# Reshaping a helical minibinder for a Lentibacter UPF0102 protein

A glutamate stands out on one helix of this target, a negative charge among largely nonpolar neighbours. The target is the UPF0102 protein SAMN05444486_101672 from Lentibacter, and its partner is a 94-residue minibinder. All structures and binding outcomes here are computed, not measured.

Target sequence: METKILPKKTTSARQRGATAYHAGLAAESIAQRHYEQAGYTLLVQRWRGKAGEIDLIFSKNDETVFVEVKRARDFSQAVERIGPAQMVRIATAAEEYAARLPKGLLSSMRIDVALVNGTGACHVVKNAFGA

Starting binder: AIEKLRRLRRQFLEFLEDALDVFERNGGGGGSDDNRRLWRMVKEQIGNFKRIKREAREAEEEGGDEDEDEIIDEEIDKLEENIEEIMKLLEERQ

Backbone model:
């Protein structure tokens, strides 16, 4: 009799933690599907380098694309709110990964930000760090 | 150009590690005008490095001549100068 008595507590605290975790997984899955539908091949998820973790890494047409997935309610300024430390961490980790590719230093690479909102819409900012 | 680019990459990674230490130490909450200016300078060099690598790759794929290599070498030298100057600014924040 696992009974009709509900677990005591903190349904909202546990639900908020679980909801945030599931929203994070959903955002990455949404971004992944968005890229795959555009013809990119997933190389790795949540790749961990010395400087940090990259959410998604894809390949298409001999270009390696490093993707930071961000949940954002408002896409119009979301990329501008990515902090310097996070951007440097991503850039450093991407260079670390690219050095291991066959063309090494001369690997073609791109860093994108994929913005996902609560409705599941996905907006990609290509080449978010310029050039 | 490839040999200079390898040296630049090592210097650039050191530069990024120094920048990361400064930006993490300020907790991303350093909203001063100096921090924002510094970030724009670092971001610009990230873009410059990617552009130089792209140009070097394209020159290699197209059988680039010595003039293209010399231009790329000059861009590498300029980027090295830029990151040395920015690293001094980063050190002042420590």
């Amino acid at each position: 009799m696992e009974t009709k008595i509900l677990p005591k507590k903190t349904t909202s605290a546990r639900q908020r933690g679980a909801t945030a975790y599931h929203a994070g997984l959903a955002a990455e899955s949404i971004a992944q599907r968005h890229y795959e539908q555009a013809g990119y091949t997933l190389l790795v998820q949540r790749w961990r380098g010395k400087a940090g973790e990259i959410d998604l890494i894809f390949s298409k047409n001999d270009e390696t694309v490093f993707v930071e997935v961000k949940r954002a309610r408002d896409f119009s300024q979301a990329v501008e709110r990515i902090g310097p430390a996070q951007m440097v961490r991503i850039a450093t980790a991407a260079e670390e990964y690219a050095a291991r590719l066959p063309k090494g230093l001369l690997s073609s690479m791109r860093i994108d930000v994929a913005l996902v909102n609560g409705t599941g819409a996905c907006h990609v900012v290509k080449n978010a760090f310029g050039a | 150009a490839i040999e200079k680019l390898r040296r630049l990459r090592r210097q650039f990674l050191e530069f990024l590690e120094d920048a990361l230490d400064v930006f993490e130490r300020n907790g991303g909450g350093g909203g001063s005008d100096d921090n924002r200016r510094l970030w724009r300078m670092v971001k610009e060099q990230i873009g410059n490095f990617k552009r130089i690598k792209r140009e070097a790759r394209e020159a290699e794929e197209e059988g680039g001549d010595e003039d293209e290599d010399e231009i790329i070498d000059e861009e590498i030298d300029k980027l090295e100068e830029n990151i040395e100057e920015i690293m001094k600014l980063l050190e002042e924040r420590q």

That glutamate is Glu95. Two binder helices lie against the target helix that carries it, reaching from target Pro84 to a loop bearing Leu105 and Leu106. Each mutant is made from, and compared with, the best design so far, called the reference.

## 1. Mutant W39T

Problem: Consider W39T. Does it raise, lower or preserve predicted binding?

Solution: It lowers it sharply. Trp39, on the binder's second helix, rests against target Pro84, Met87 and Val88. With threonine, the binder cannot be placed reliably, perhaps because so small a side chain cannot cover this nonpolar patch.

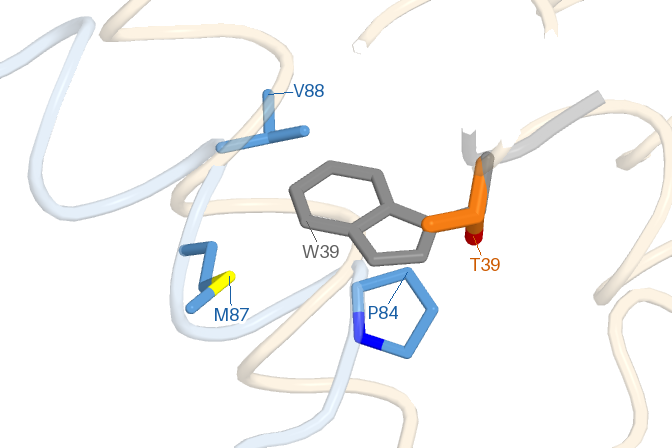
W39T overlaid on the reference pose, with the old side chain gray, the new one orange, and target Pro84, Met87 and Val88 blue. These views use one predicted model apiece and draw its polar contacts as dashes; the text counts only contacts that most of the models share.

## 2. Mutant F23V, W39L

Problem: How does F23V with W39L fare against the reference?

Solution: It is predicted to fare far worse. First-helix Phe23 touches target Pro84, Ala85 and Val88, whereas valine reaches only Ala85. Binder Leu39 retains only Pro84. Both replacements are hydrophobic, suggesting that size matters too, though their effects cannot be separated.

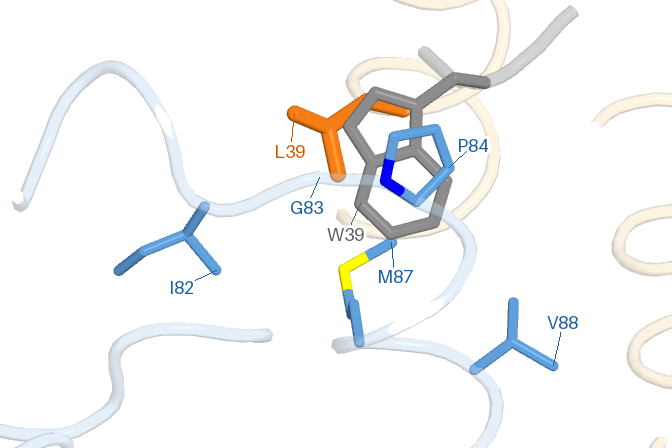
W39L beside target Pro84, Met87 and Val88.

## 3. Mutant K43R, R57K

Problem: Do K43R and R57K tend to improve or spoil modelled binding?

Solution: They seem to do neither. On the second helix, Arg43 adds a hydrogen bond to the target's Ala128 backbone and leans on Phe129. Binder Lys57 trades a hydrogen bond to the target's Leu106 backbone for one to Ser108, and pairs with Asp62, but sits near positive Lys103. Neither change is kept.

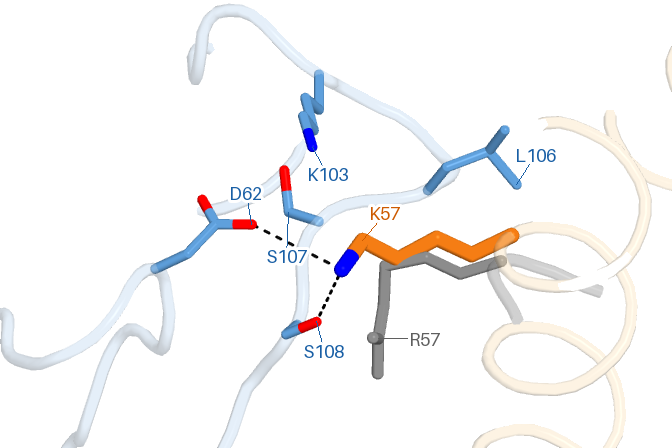
R57K among target Asp62, Lys103, Leu106 and Ser108.

## 4. Mutant A1M, E60H

Problem: Do A1M and E60H sacrifice binding strength?

Solution: No, predicted strength improves, and this mutant becomes the reference. Second-helix Glu60 only grazes target Leu106, while histidine settles against it, although binder Arg57 loses its hydrogen bond to that leucine's backbone. Binder residue 1 makes no lasting contact in either form. A ring plausibly suits leucine better than a carboxylate does, but neither change is tested alone.

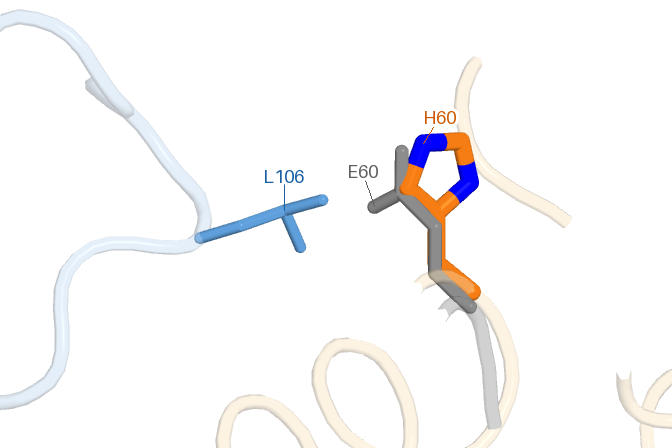
E60H next to target Leu106.

## 5. Mutant I2M, K53L

Problem: Are I2M and K53L likely to strengthen binding?

Solution: No, they are predicted to weaken it. At the start of the first helix, methionine touches target Leu106 as isoleucine does. On the second, leucine gives up Lys53's salt bridge to target Glu95 and scarcely meets the surface. The lost charge pair is the likelier cause.

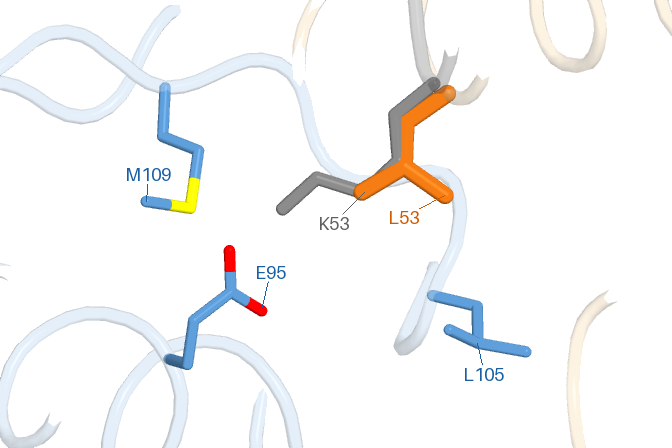
K53L with target Glu95, Leu105 and Met109.

## 6. Mutant L5K, L13Y

Problem: Consider L5K with L13Y. Is computed binding raised, lowered or preserved?

Solution: It is greatly lowered. These first-helix leucines lie against target Leu105 and Glu95, respectively. The mutant yields no trustworthy arrangement, so its contacts cannot be read. A charge beside Leu105 or a bulky ring crowding the target helix could be responsible.

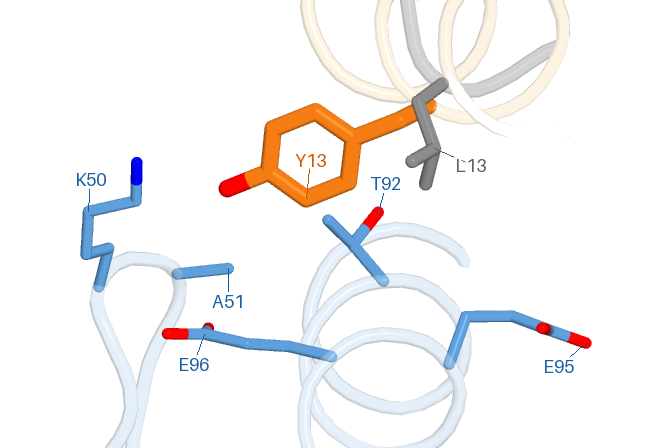
L13Y near target Thr92, Glu95 and Glu96.

## 7. Mutant K50I

Problem: How does K50I fare?

Solution: Far better in the prediction, and it becomes the reference. Second-helix Lys50 hydrogen-bonds to target Asn127 and the Gly130 backbone. Isoleucine instead nestles among target Met109, Ile111, Phe129 and Ala131. Burying this hydrophobic cluster probably repays more than those polar bonds, for which water competes. Elsewhere, binder Arg57 gains a salt bridge to target Asp62 while approaching positive Lys103.

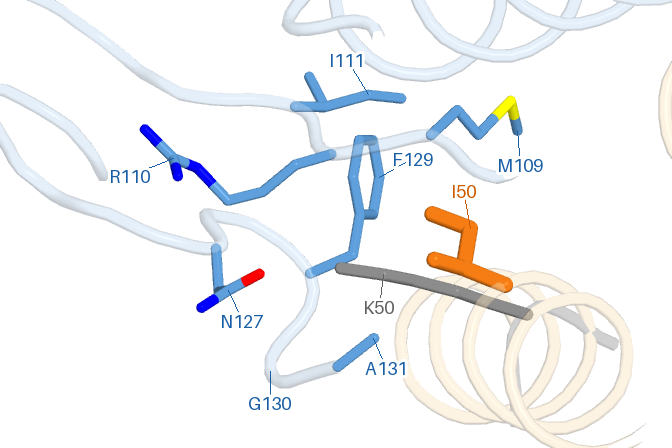
K50I amid target Met109, Ile111, Asn127, Phe129, Gly130 and Ala131.

## 8. Mutant K53R

Problem: Would you expect K53R to improve or spoil binding?

Solution: It seems to do neither in the model, so lysine stays. Arginine keeps the salt bridge to target Glu95 and the hydrogen bond to the Ser107 backbone, adding contacts with Gly104 and Met109. The shared positive charge appears to matter more than the extra reach.

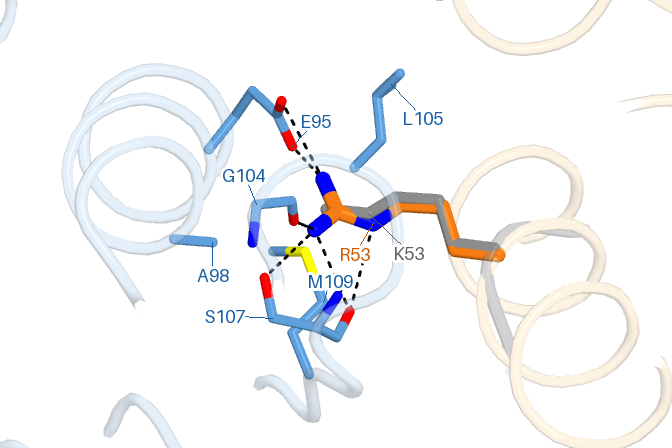
K53R with target Glu95, Gly104, Ser107 and Met109.

## 9. Mutant E24A

Problem: Does E24A sacrifice binding strength?

Solution: No, predicted strength is about the same, and the reference stands. First-helix Glu24 forms a salt bridge with target Arg89 that alanine cannot make. This pair may gain little over leaving both charges in water.

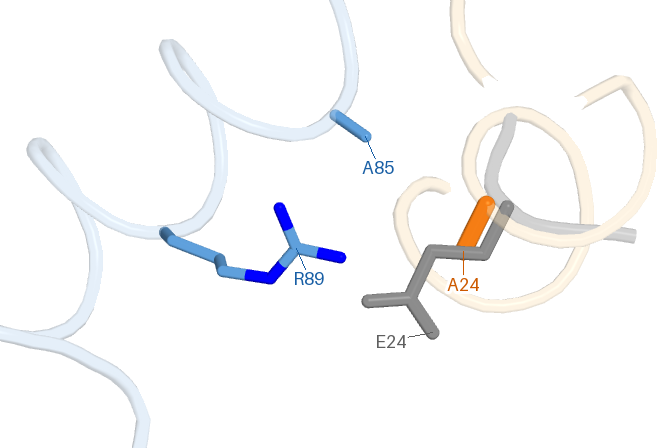
E24A opposite target Ala85 and Arg89.

## 10. Mutant L20V, K53M

Problem: Is L20V with K53M likely to strengthen binding?

Solution: No, it is expected to weaken it greatly. Shortening first-helix Leu20 drops target Ala85 while retaining Val88 and Arg89. Binder Met53 touches target Leu105 but forfeits lysine's bonds to Glu95 and Ser107. The missing charge is again a suspect, though valine may share the blame.

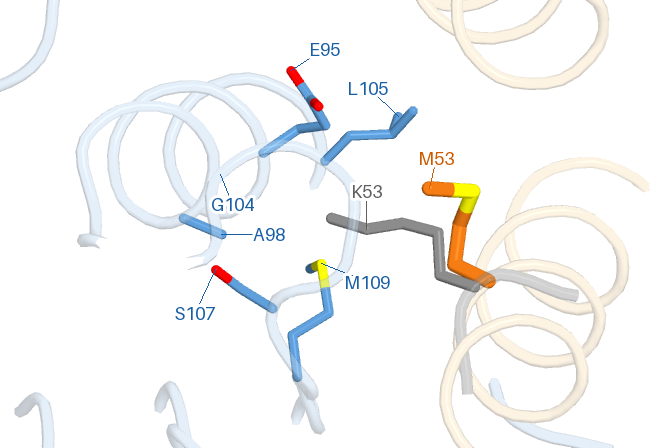
K53M beside target Glu95, Leu105 and Ser107.

## 11. Mutant L5Y

Problem: Consider L5Y. Does it raise, lower or preserve predicted binding?

Solution: It roughly preserves it, and leucine stays. Tyrosine keeps the contact with target Leu105, hydrogen-bonds to its backbone and reaches Leu106. Meanwhile, binder Ile2 and Ile50 lose target Leu106 and Ile111, respectively, so gains and losses may cancel.

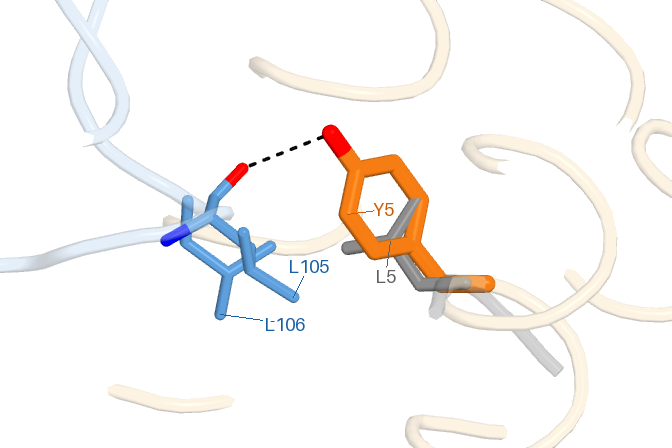
L5Y against target Leu105 and Leu106.

## 12. Mutant L5G, R9I

Problem: How does L5G with R9I compare with the reference?

Solution: It is predicted to fare worse. Glycine all but abandons target Leu105 and may loosen the binder's first helix. One turn along, isoleucine touches target Gly104 and Leu105 but lacks Arg9's salt bridge to Glu95. Either loss could account for the decline.

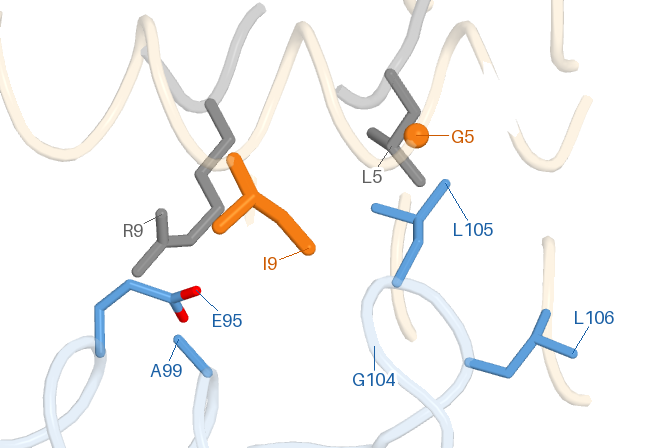
R9I and L5G near target Glu95, Gly104 and Leu105.

## 13. Mutant A56G, R57D

Problem: Do A56G and R57D tend to improve or spoil computed binding?

Solution: Apparently neither, and they are not kept. Second-helix residue 56 only brushes target Leu106 in either form. Binder Arg57 pairs with target Asp62 and lies near like-charged Lys103, while aspartate reverses those relationships. Either charge thus meets one attraction and one repulsion, which may explain the tie.

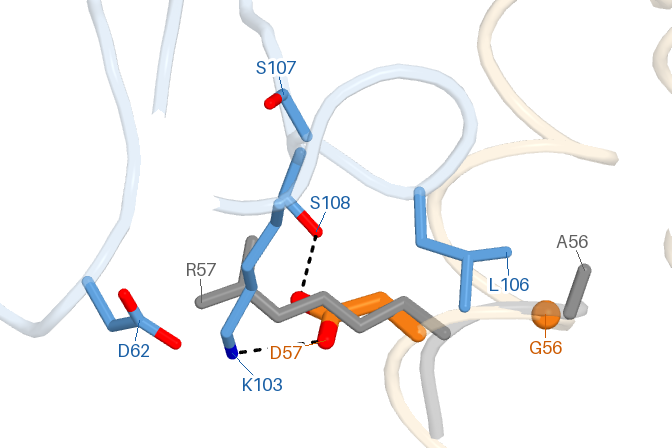
R57D and A56G with target Asp62, Lys103, Leu106 and Ser108.

## 14. Mutant L16T, K53F

Problem: Do L16T and K53F sacrifice binding strength?

Solution: Yes, predicted strength falls. First-helix Leu16 covers target Val88, Ala91 and Thr92, while threonine keeps only Thr92, adding a hydrogen bond to it. Binder Phe53 loses the Glu95 salt bridge and hardly engages the target. Reduced nonpolar cover and the missing charge may both contribute.

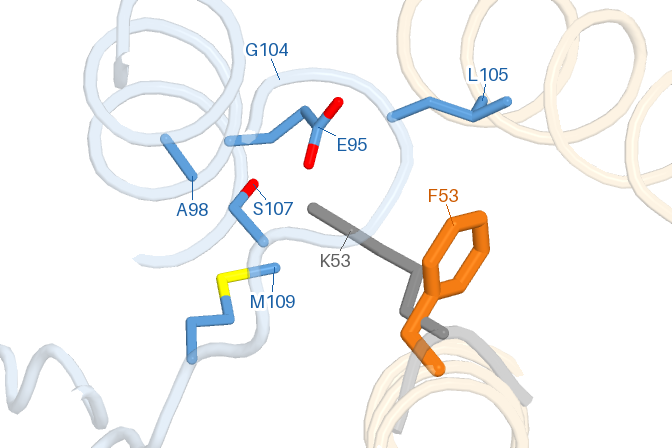
K53F facing target Glu95, Leu105 and Ser107.

## 15. Mutant L16D, L20I

Problem: Are L16D and L20I likely to strengthen binding?

Solution: No, modelled binding is far weaker. Binder Asp16 holds none of leucine's contacts, and residue 20 slips from target Val88 and Arg89 toward Pro84. Binder Phe23 also loses Ala85 and Val88. The cost of burying a carboxylate plausibly displaces the helix, although isoleucine's different branching could contribute.

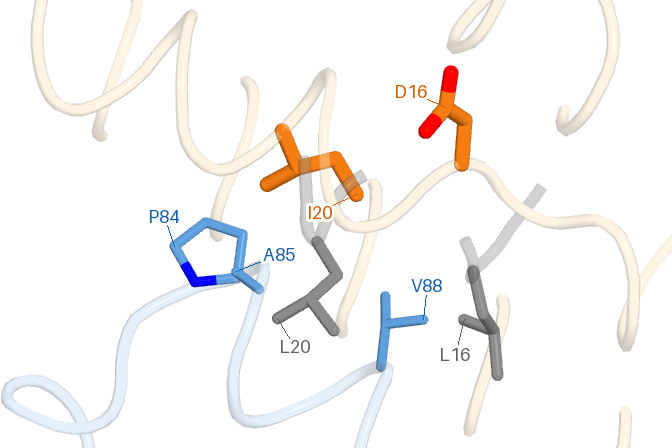
L20I and L16D, with the reference binder overlaid on the new pose, beside target Pro84, Ala85 and Val88.

## 16. Mutant R57W

Problem: Consider R57W. Does it raise, lower or preserve expected binding?

Solution: It roughly preserves it, so arginine stays. Tryptophan gives up the salt bridge to target Asp62 but escapes repulsion from Lys103, lying against both as well as Leu106 and Ser108. Like lysine and aspartate before it, it suggests a tolerant position.

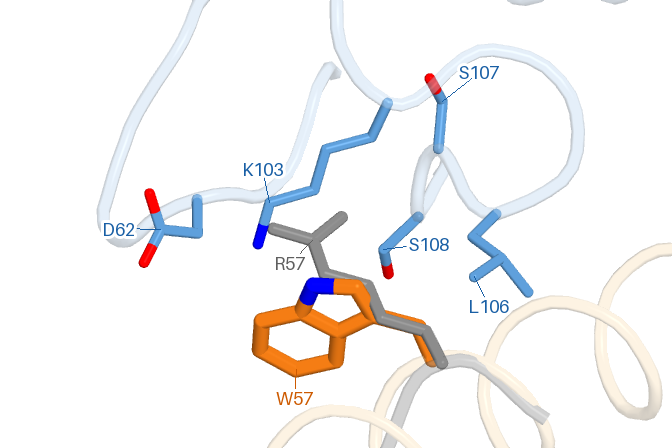
R57W among target Asp62, Lys103, Leu106 and Ser108.

## What the target wants

The best design carries A1M, E60H and K50I, and is predicted to bind far better than the starting binder.

Final binder: MIEKLRRLRRQFLEFLEDALDVFERNGGGGGSDDNRRLWRMVKEQIGNFIRIKREAREAHEEGGDEDEDEIIDEEIDKLEENIEEIMKLLEERQ

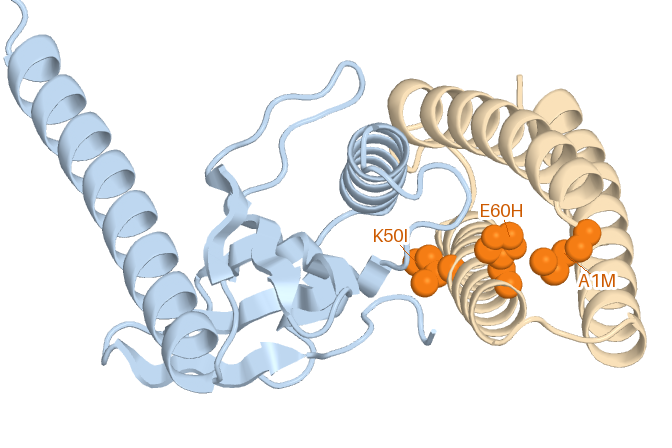
The final complex, with the target pale blue, the binder pale orange, and the A1M, E60H and K50I side chains as orange spheres.

The predictions favor hydrophobic cover around a charge-paired Glu95. The clearest gain comes from isoleucine at binder position 50, facing target Met109, Ile111, Phe129 and Ala131. They also favor a large aromatic, Trp39, over target Pro84 and Met87.

Paired changes support the rest less directly: binder Leu16, Leu20 and Phe23 along the target helix, leucine at 13, and lysine or arginine at 53, perhaps with Arg9, to meet Glu95. At the target's Leu105 and Leu106 loop, leucine or tyrosine serves at binder position 5, and His60 may help. Binder positions 24 and 57 appear forgiving.

The changes to avoid, by these predictions, are shrinking the aromatic anchors, putting charge against the nonpolar patches, and taking away Glu95's positive partners.